# Single substitutions in a nanobody designed against a Eurotiales methyltransferase domain

The target was a methyltransferase domain-containing protein from the fungal order Eurotiales, and the sequence used may represent a single domain of it. Its site combined helical stretches rich in proline and other nonpolar residues with polar loops and charged side chains. The binder was a nanobody, and residues are numbered sequentially along each chain rather than by an antibody convention.

Target sequence: MAAPPNGRTHTKIAGTPDYDDPTFWDTKFATGRDVGEWLNSGEMLIDAVVSHLESRSATNPRVLHLGPGISKLGIKLCDEFMKRDWAGNGIVNVDFSAEAVRLGQETESKRDQSHAMGWVQANLRSWADVSRLAPFSPFDVVLDKSTSDAIATSTPVTFPLSSDASTTCPTVQEIVDKHGAIELSPVELLALHLAPLVQEGALWVTLSYSTMRFDNLSHMTQYWTVVSRTPFKAPQGETSSFAYAPEVFHWMYILQRK

Starting nanobody: EVQLVESGGGQVETGGSLRLSCQASGSTFEDYNIAWFRQRPGKEREFVATILGKFNFSTYGSSVKGRFTISRDNAKSTVYLQMNSLKPEDTAVYYCYARLSSYDSWGQGTQVTVSS

In the starting design, the binder's Phe47, Thr50, Phe55 and Phe57 lay against the target's helices, while its Asn33 and Lys54 reached target Ser137 and Glu200, respectively. CDR3 met the target's loop around Asn60, along with its Arg62, Pro138, Asp140 and Gln199.

All structures and binding outcomes described here were computational predictions, not measurements. Each mutant carried one binder substitution and was compared with the reference, the best design obtained up to that point.

## Arg99Trp

Bearing the Arg99Trp substitution in CDR3, the binder was predicted to bind much less strongly. Arg99 had formed a salt bridge with target Asp140, hydrogen-bonded to the backbone of Asn60 and Pro138, and rested against Pro138 and the like-charged Arg62. The mutant could not be placed reliably on the target, plausibly because a rigid, neutral indole cannot reproduce this polar network. Arginine was retained.

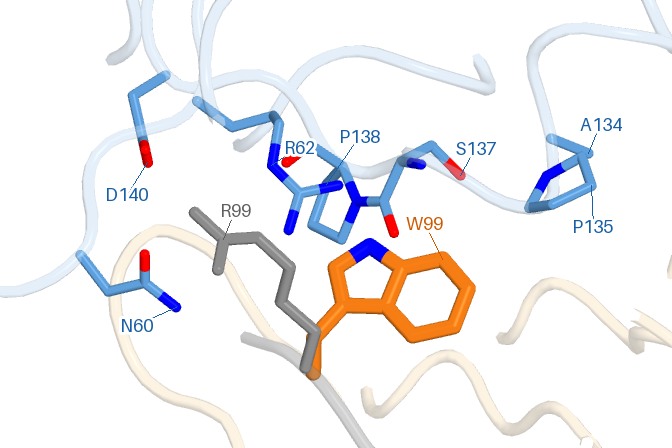
Arg99Trp overlaid on the reference pose near target Asn60, Arg62, Pro138 and Asp140, with the old side chain in gray, the new one in orange and target residues in blue. These views use one predicted model apiece and draw its polar contacts as dashes; the description keeps to bonds found in a majority of the models.

## Ser101Ile

The prediction for Ser101Ile, also in CDR3, suggested poorer binding. Ser101 had touched target Gln199 and bonded to it through its backbone. Isoleucine lay instead against target Arg56 and Asp140, and the salt bridge from binder Lys54 to target Glu200 disappeared. A branched hydrocarbon probably suited these charged surroundings poorly, and the substitution was discarded.

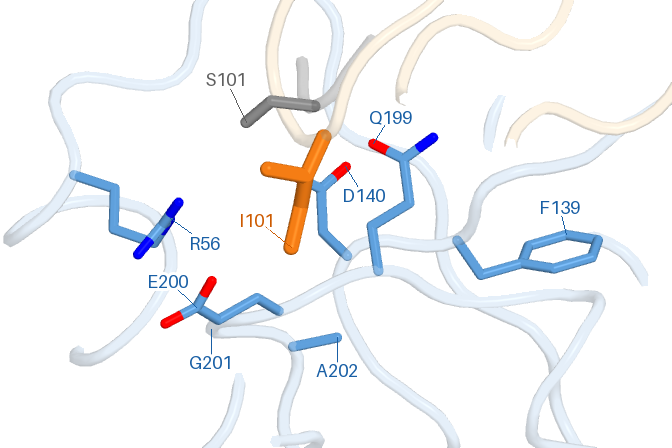
Ser101Ile shown with target residues including Arg56, Asp140, Gln199 and Glu200.

## Phe55Ile

For the CDR2 mutant Phe55Ile, computed binding was roughly on a par with the reference. The phenyl ring had contacted target Pro170, Thr171, Pro196 and Tyr223, of which isoleucine kept only the prolines. The Lys54 salt bridge was lost, but binder Phe57 reached target Pro170, and binder Asp31 and Ser102 gained backbone hydrogen bonds to target Gln199 and Thr59, respectively. These gains may have offset the losses. The reference kept phenylalanine.

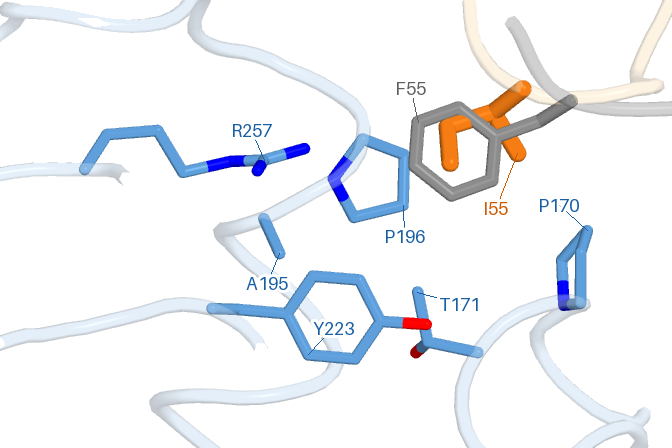
Phe55Ile shown with target residues including Pro170, Thr171, Pro196 and Tyr223.

## Ser102Gln

In the Ser102Gln mutant, the modelled interaction was strengthened. This CDR3 serine had touched target Ala58 and hydrogen-bonded to Asp140. Glutamine kept the Ala58 contact and bonded to the backbone of target Thr59 and Asn60, while its own backbone also bonded to Asn60. Binder Ser101 took over hydrogen bonding to Asp140. The longer, neutral amide thus appeared to secure the target loop without leaving the aspartate unpartnered, and this mutant became the reference.

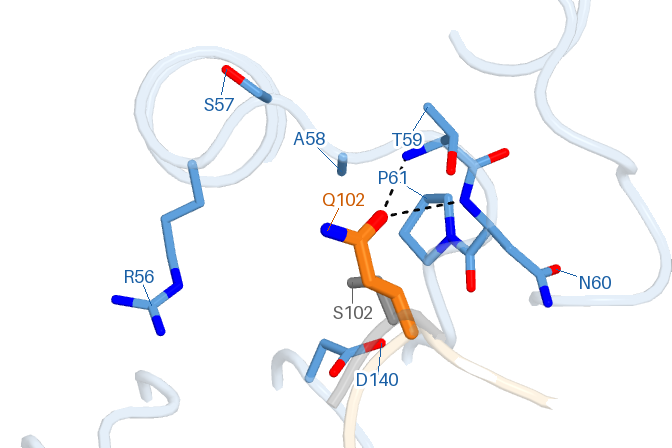
Ser102Gln shown with the target segment from Arg56 to Pro61 and with Asp140.

## Tyr97Gly

When Tyr97Gly was introduced at the base of CDR3, the binder was expected to bind far less strongly. Tyrosine had only grazed target Arg62, and glycine made no persistent contact. However, binder Arg99 lost its bonds to the backbone of target Asn60 and Pro138 and its salt bridge with Asp140. The ring may therefore have supported the loop conformation that positioned Arg99. Tyrosine was retained.

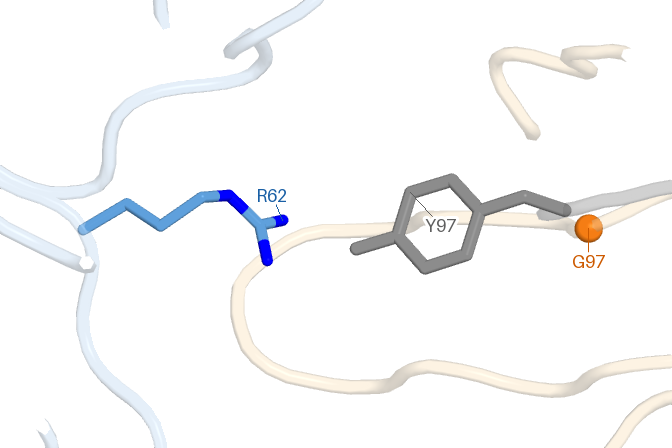
Tyr97Gly shown with target Arg62.

## Asn56Val

The predicted effect of Asn56Val in CDR2 was approximately neutral. Asparagine and valine each made only marginal contact with target Pro170, so the amide seemed to contribute little at this edge of the interface. The reference was unchanged.

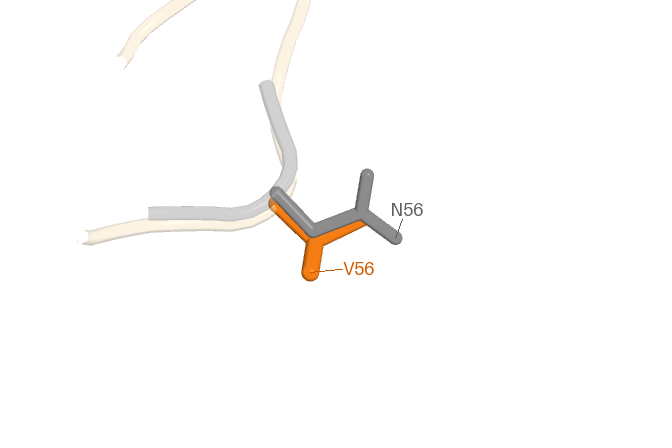
Asn56Val, with no target residue near enough to be drawn.

## Arg99Asn

With Arg99Asn, the binder was predicted to bind much more weakly, and no dependable bound arrangement emerged. Asparagine can donate hydrogen bonds, but it is short and uncharged. It presumably could not span the target backbone at Asn60 and Pro138 as arginine had, and it offered no charge to Asp140. The substitution was not adopted.

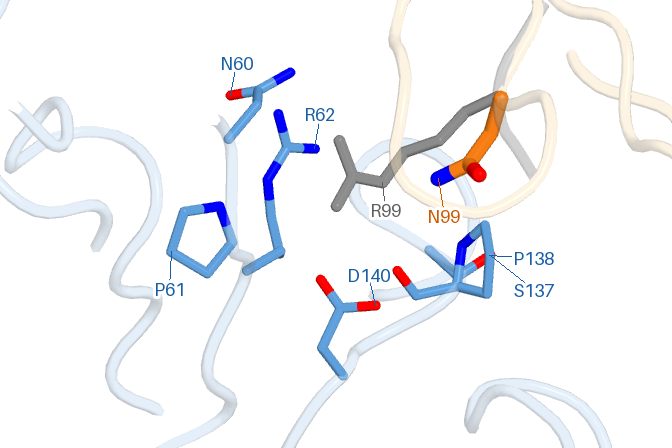
Arg99Asn overlaid on the reference pose, with target residues including Asn60, Arg62, Pro138 and Asp140.

## Gln102Asp

Modelling of Gln102Asp pointed to far poorer binding. Like glutamine, aspartate touched target Ala58 and Asn60 and bonded to the backbone of Thr59 and Asn60, and it even added a hydrogen bond to Thr59. Yet it brought a negative charge close to target Asp140, which lost its bond to binder Ser101. Repulsion between the carboxylates probably outweighed the local contacts. Glutamine was kept.

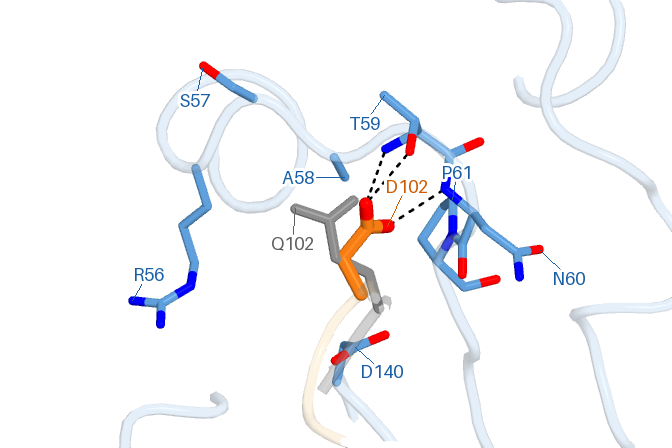
Gln102Asp shown with target residues including Ala58, Thr59, Asn60 and Asp140.

## Arg99Pro

For Arg99Pro, the computed result was a large loss relative to the reference. Arginine's salt bridge and hydrogen bonds gave way to glancing contacts with target Arg62, Pro135, Ser137 and Pro138, and binder Ser101 disengaged from target Asp140 and Gln199. The backbone of binder Leu100 gained bonds to target Asn60 and Arg62, and binder Thr50 reached target Pro135, but this rearrangement apparently could not replace the arginine network. The reference stood.

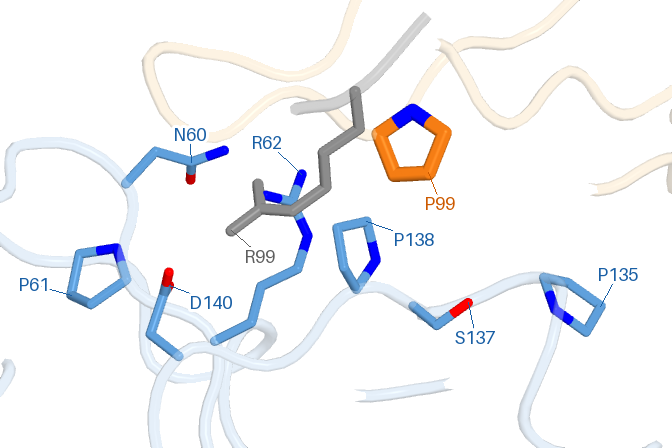
Arg99Pro shown with target residues including Arg62, Pro135, Ser137, Pro138 and Asp140.

## Arg99Phe

In the Arg99Phe mutant, the predicted interaction was severely weakened, and the position of the binder was uncertain. A phenyl ring has neither a charge for target Asp140 nor donors for the target backbone. Together with the tryptophan, asparagine and proline mutants, this suggested that the position required arginine's combination of reach, charge and hydrogen bonding. Arg99 remained.

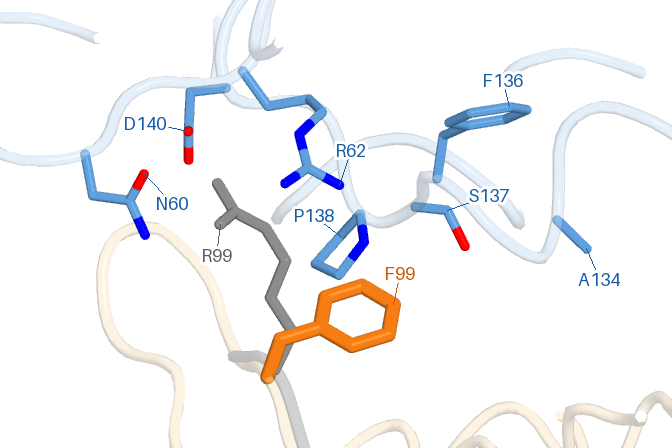
Arg99Phe overlaid on the reference pose, with target residues including Asn60, Arg62, Pro138 and Asp140.

## Asn56His

Edited by Asn56His, the binder was expected to bind about as strongly as before. Histidine merely brushed target Pro170, as asparagine and valine had, consistent with a peripheral position that tolerated varied chemistry. Asparagine was left in place.

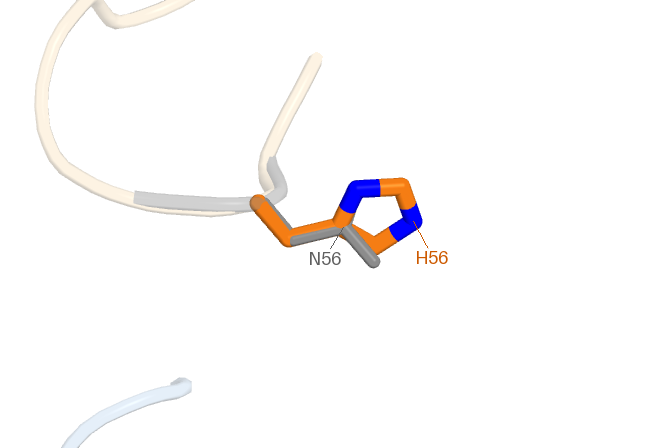
Asn56His, with no target residue close enough to appear.

## Leu100Lys

The effect of Leu100Lys in CDR3 on predicted binding was favorable. Both leucine and lysine only skirted target Pro138 and Gln199, so the contacts did not explain the gain. Lysine may simply have been better suited to a partly exposed position. This mutant, which also carried Gln102, became the reference.

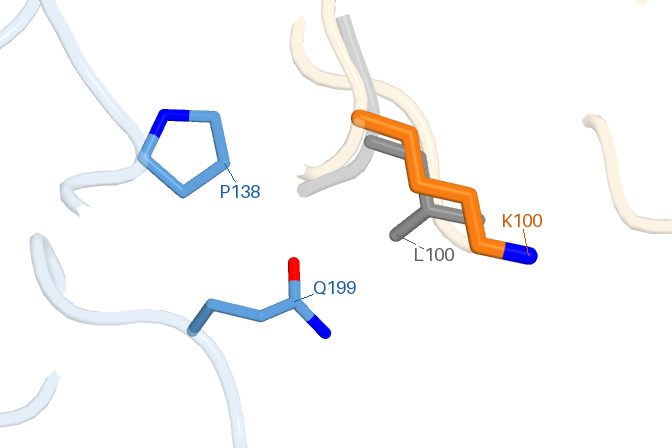
Leu100Lys shown with target Pro138 and Gln199.

## Lys54His

Carrying Lys54His in CDR2, the binder was predicted to bind far less strongly. Lysine had formed a salt bridge with target Glu200, whereas the shorter, largely neutral histidine made no lasting contact. Loss of the charge pair was the likely cause, although the same bridge had disappeared in Phe55Ile without a net penalty when other contacts formed. Lysine was retained.

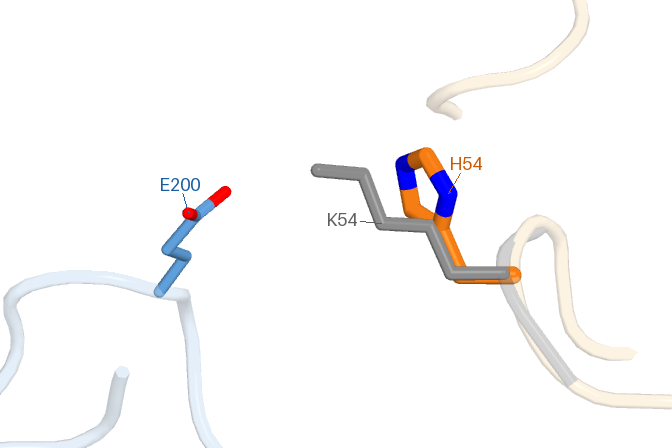
Lys54His shown with target Glu200.

## Phe55Asn

The prediction for Phe55Asn indicated much poorer binding. Asparagine touched only target Pro170, giving up the ring's contacts with Thr171, Pro196 and Tyr223. Since isoleucine had been tolerated, this patch seemed to need nonpolar bulk covering the prolines more than an aromatic ring as such. Phenylalanine was kept.

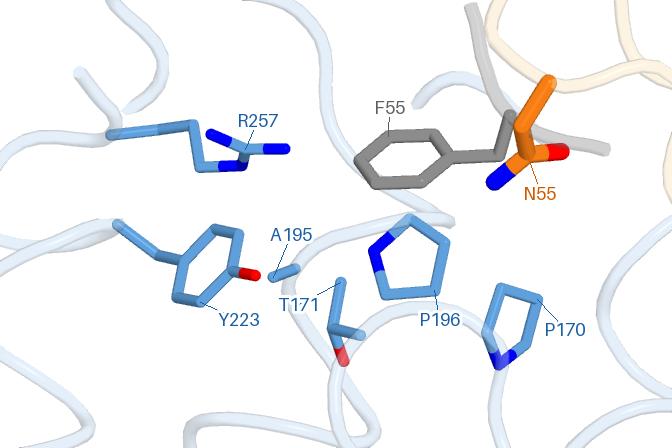
Phe55Asn shown with target residues including Pro170, Thr171, Pro196 and Tyr223.

## Asn33Ala

For the CDR1 mutant Asn33Ala, computed binding fell far below the reference. Asparagine had hydrogen-bonded to target Ser137 and lain against Pro138, while alanine made only faint contact with Pro138 and Gln199. Binder Ser101 no longer rested against target Gln199, although the backbone of binder Asp31 gained a bond to it. The missing amide probably removed an anchor at Ser137, and the substitution was discarded.

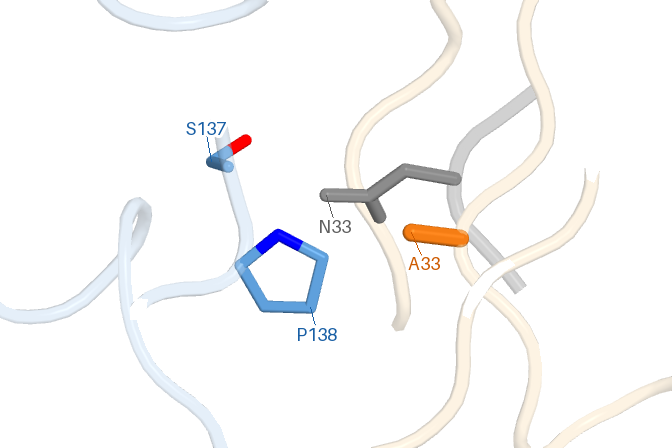
Asn33Ala shown with target Ser137 and Pro138.

## Gly53Ala

In the CDR2 mutant Gly53Ala, the modelled interaction was strengthened. Neither residue contacted the target consistently, and the backbone bond from binder Ser101 to target Gln199 was lost, so the contacts did not account for the improvement. Alanine restricts backbone freedom and may have steadied the loop carrying Lys54 and Phe55. This mutant became the reference.

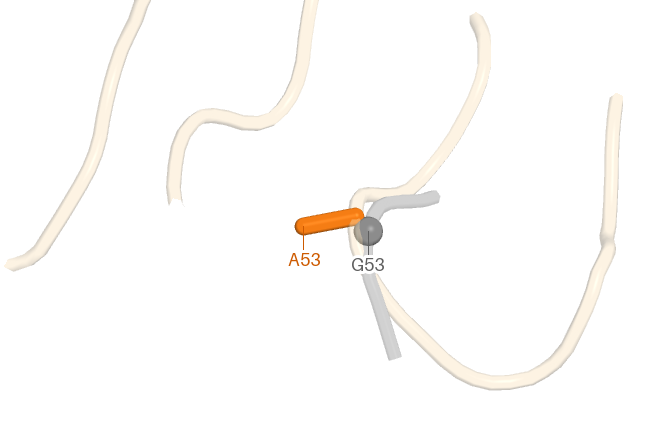
Gly53Ala, with no target residue within drawing distance.

## The resulting design and the preferences of the site

The best design combined Ser102Gln, Leu100Lys and Gly53Ala. It was predicted to bind far better than the starting nanobody, and its interface was modelled with confidence.

Final nanobody: EVQLVESGGGQVETGGSLRLSCQASGSTFEDYNIAWFRQRPGKEREFVATILAKFNFSTYGSSVKGRFTISRDNAKSTVYLQMNSLKPEDTAVYYCYARKSQYDSWGQGTQVTVSS

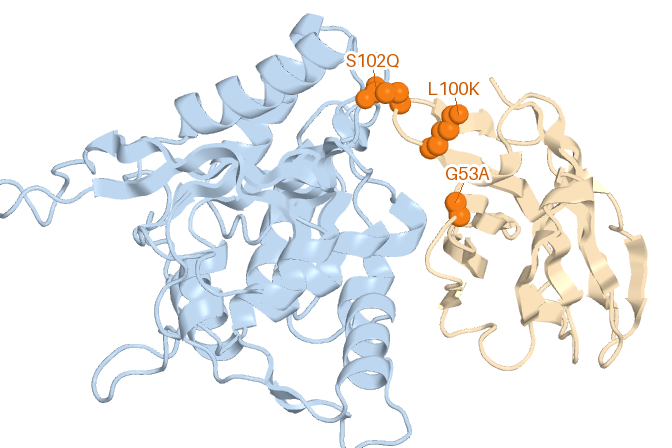
The final complex, with the target in pale blue, the binder in pale orange and the side chains that differ from the start as orange spheres.

On the polar side of the site, the predictions favored arginine at binder position 99, paired with target Asp140 and the Pro138 backbone. They also favored Tyr97, which appeared to support that arginine and, in the final model, hydrogen-bonded to target Arg62. Position 102 was best served by a long, neutral amide reaching the backbone of target Thr59 and Asn60, and position 101 by a small polar residue. Binder Asn33 supplied hydrogen bonds to target Ser137, and Lys54 a positive partner for target Glu200.

On the nonpolar side, the predictions favored a sizeable hydrophobic residue at binder position 55, over target Pro170 and Pro196. Binder Phe47, Thr50 and Phe57 also contacted the helices but were never varied. At the margins, Lys100 and Ala53 were preferred for reasons the contacts left open, and position 56 was permissive.

The predictions argued against replacing Arg99, placing an acid at position 102 beside target Asp140, or putting a bulky hydrophobe at 101. They likewise disfavored a small polar residue at 55 and the removal of the Tyr97 ring, the Asn33 amide or the Lys54 charge.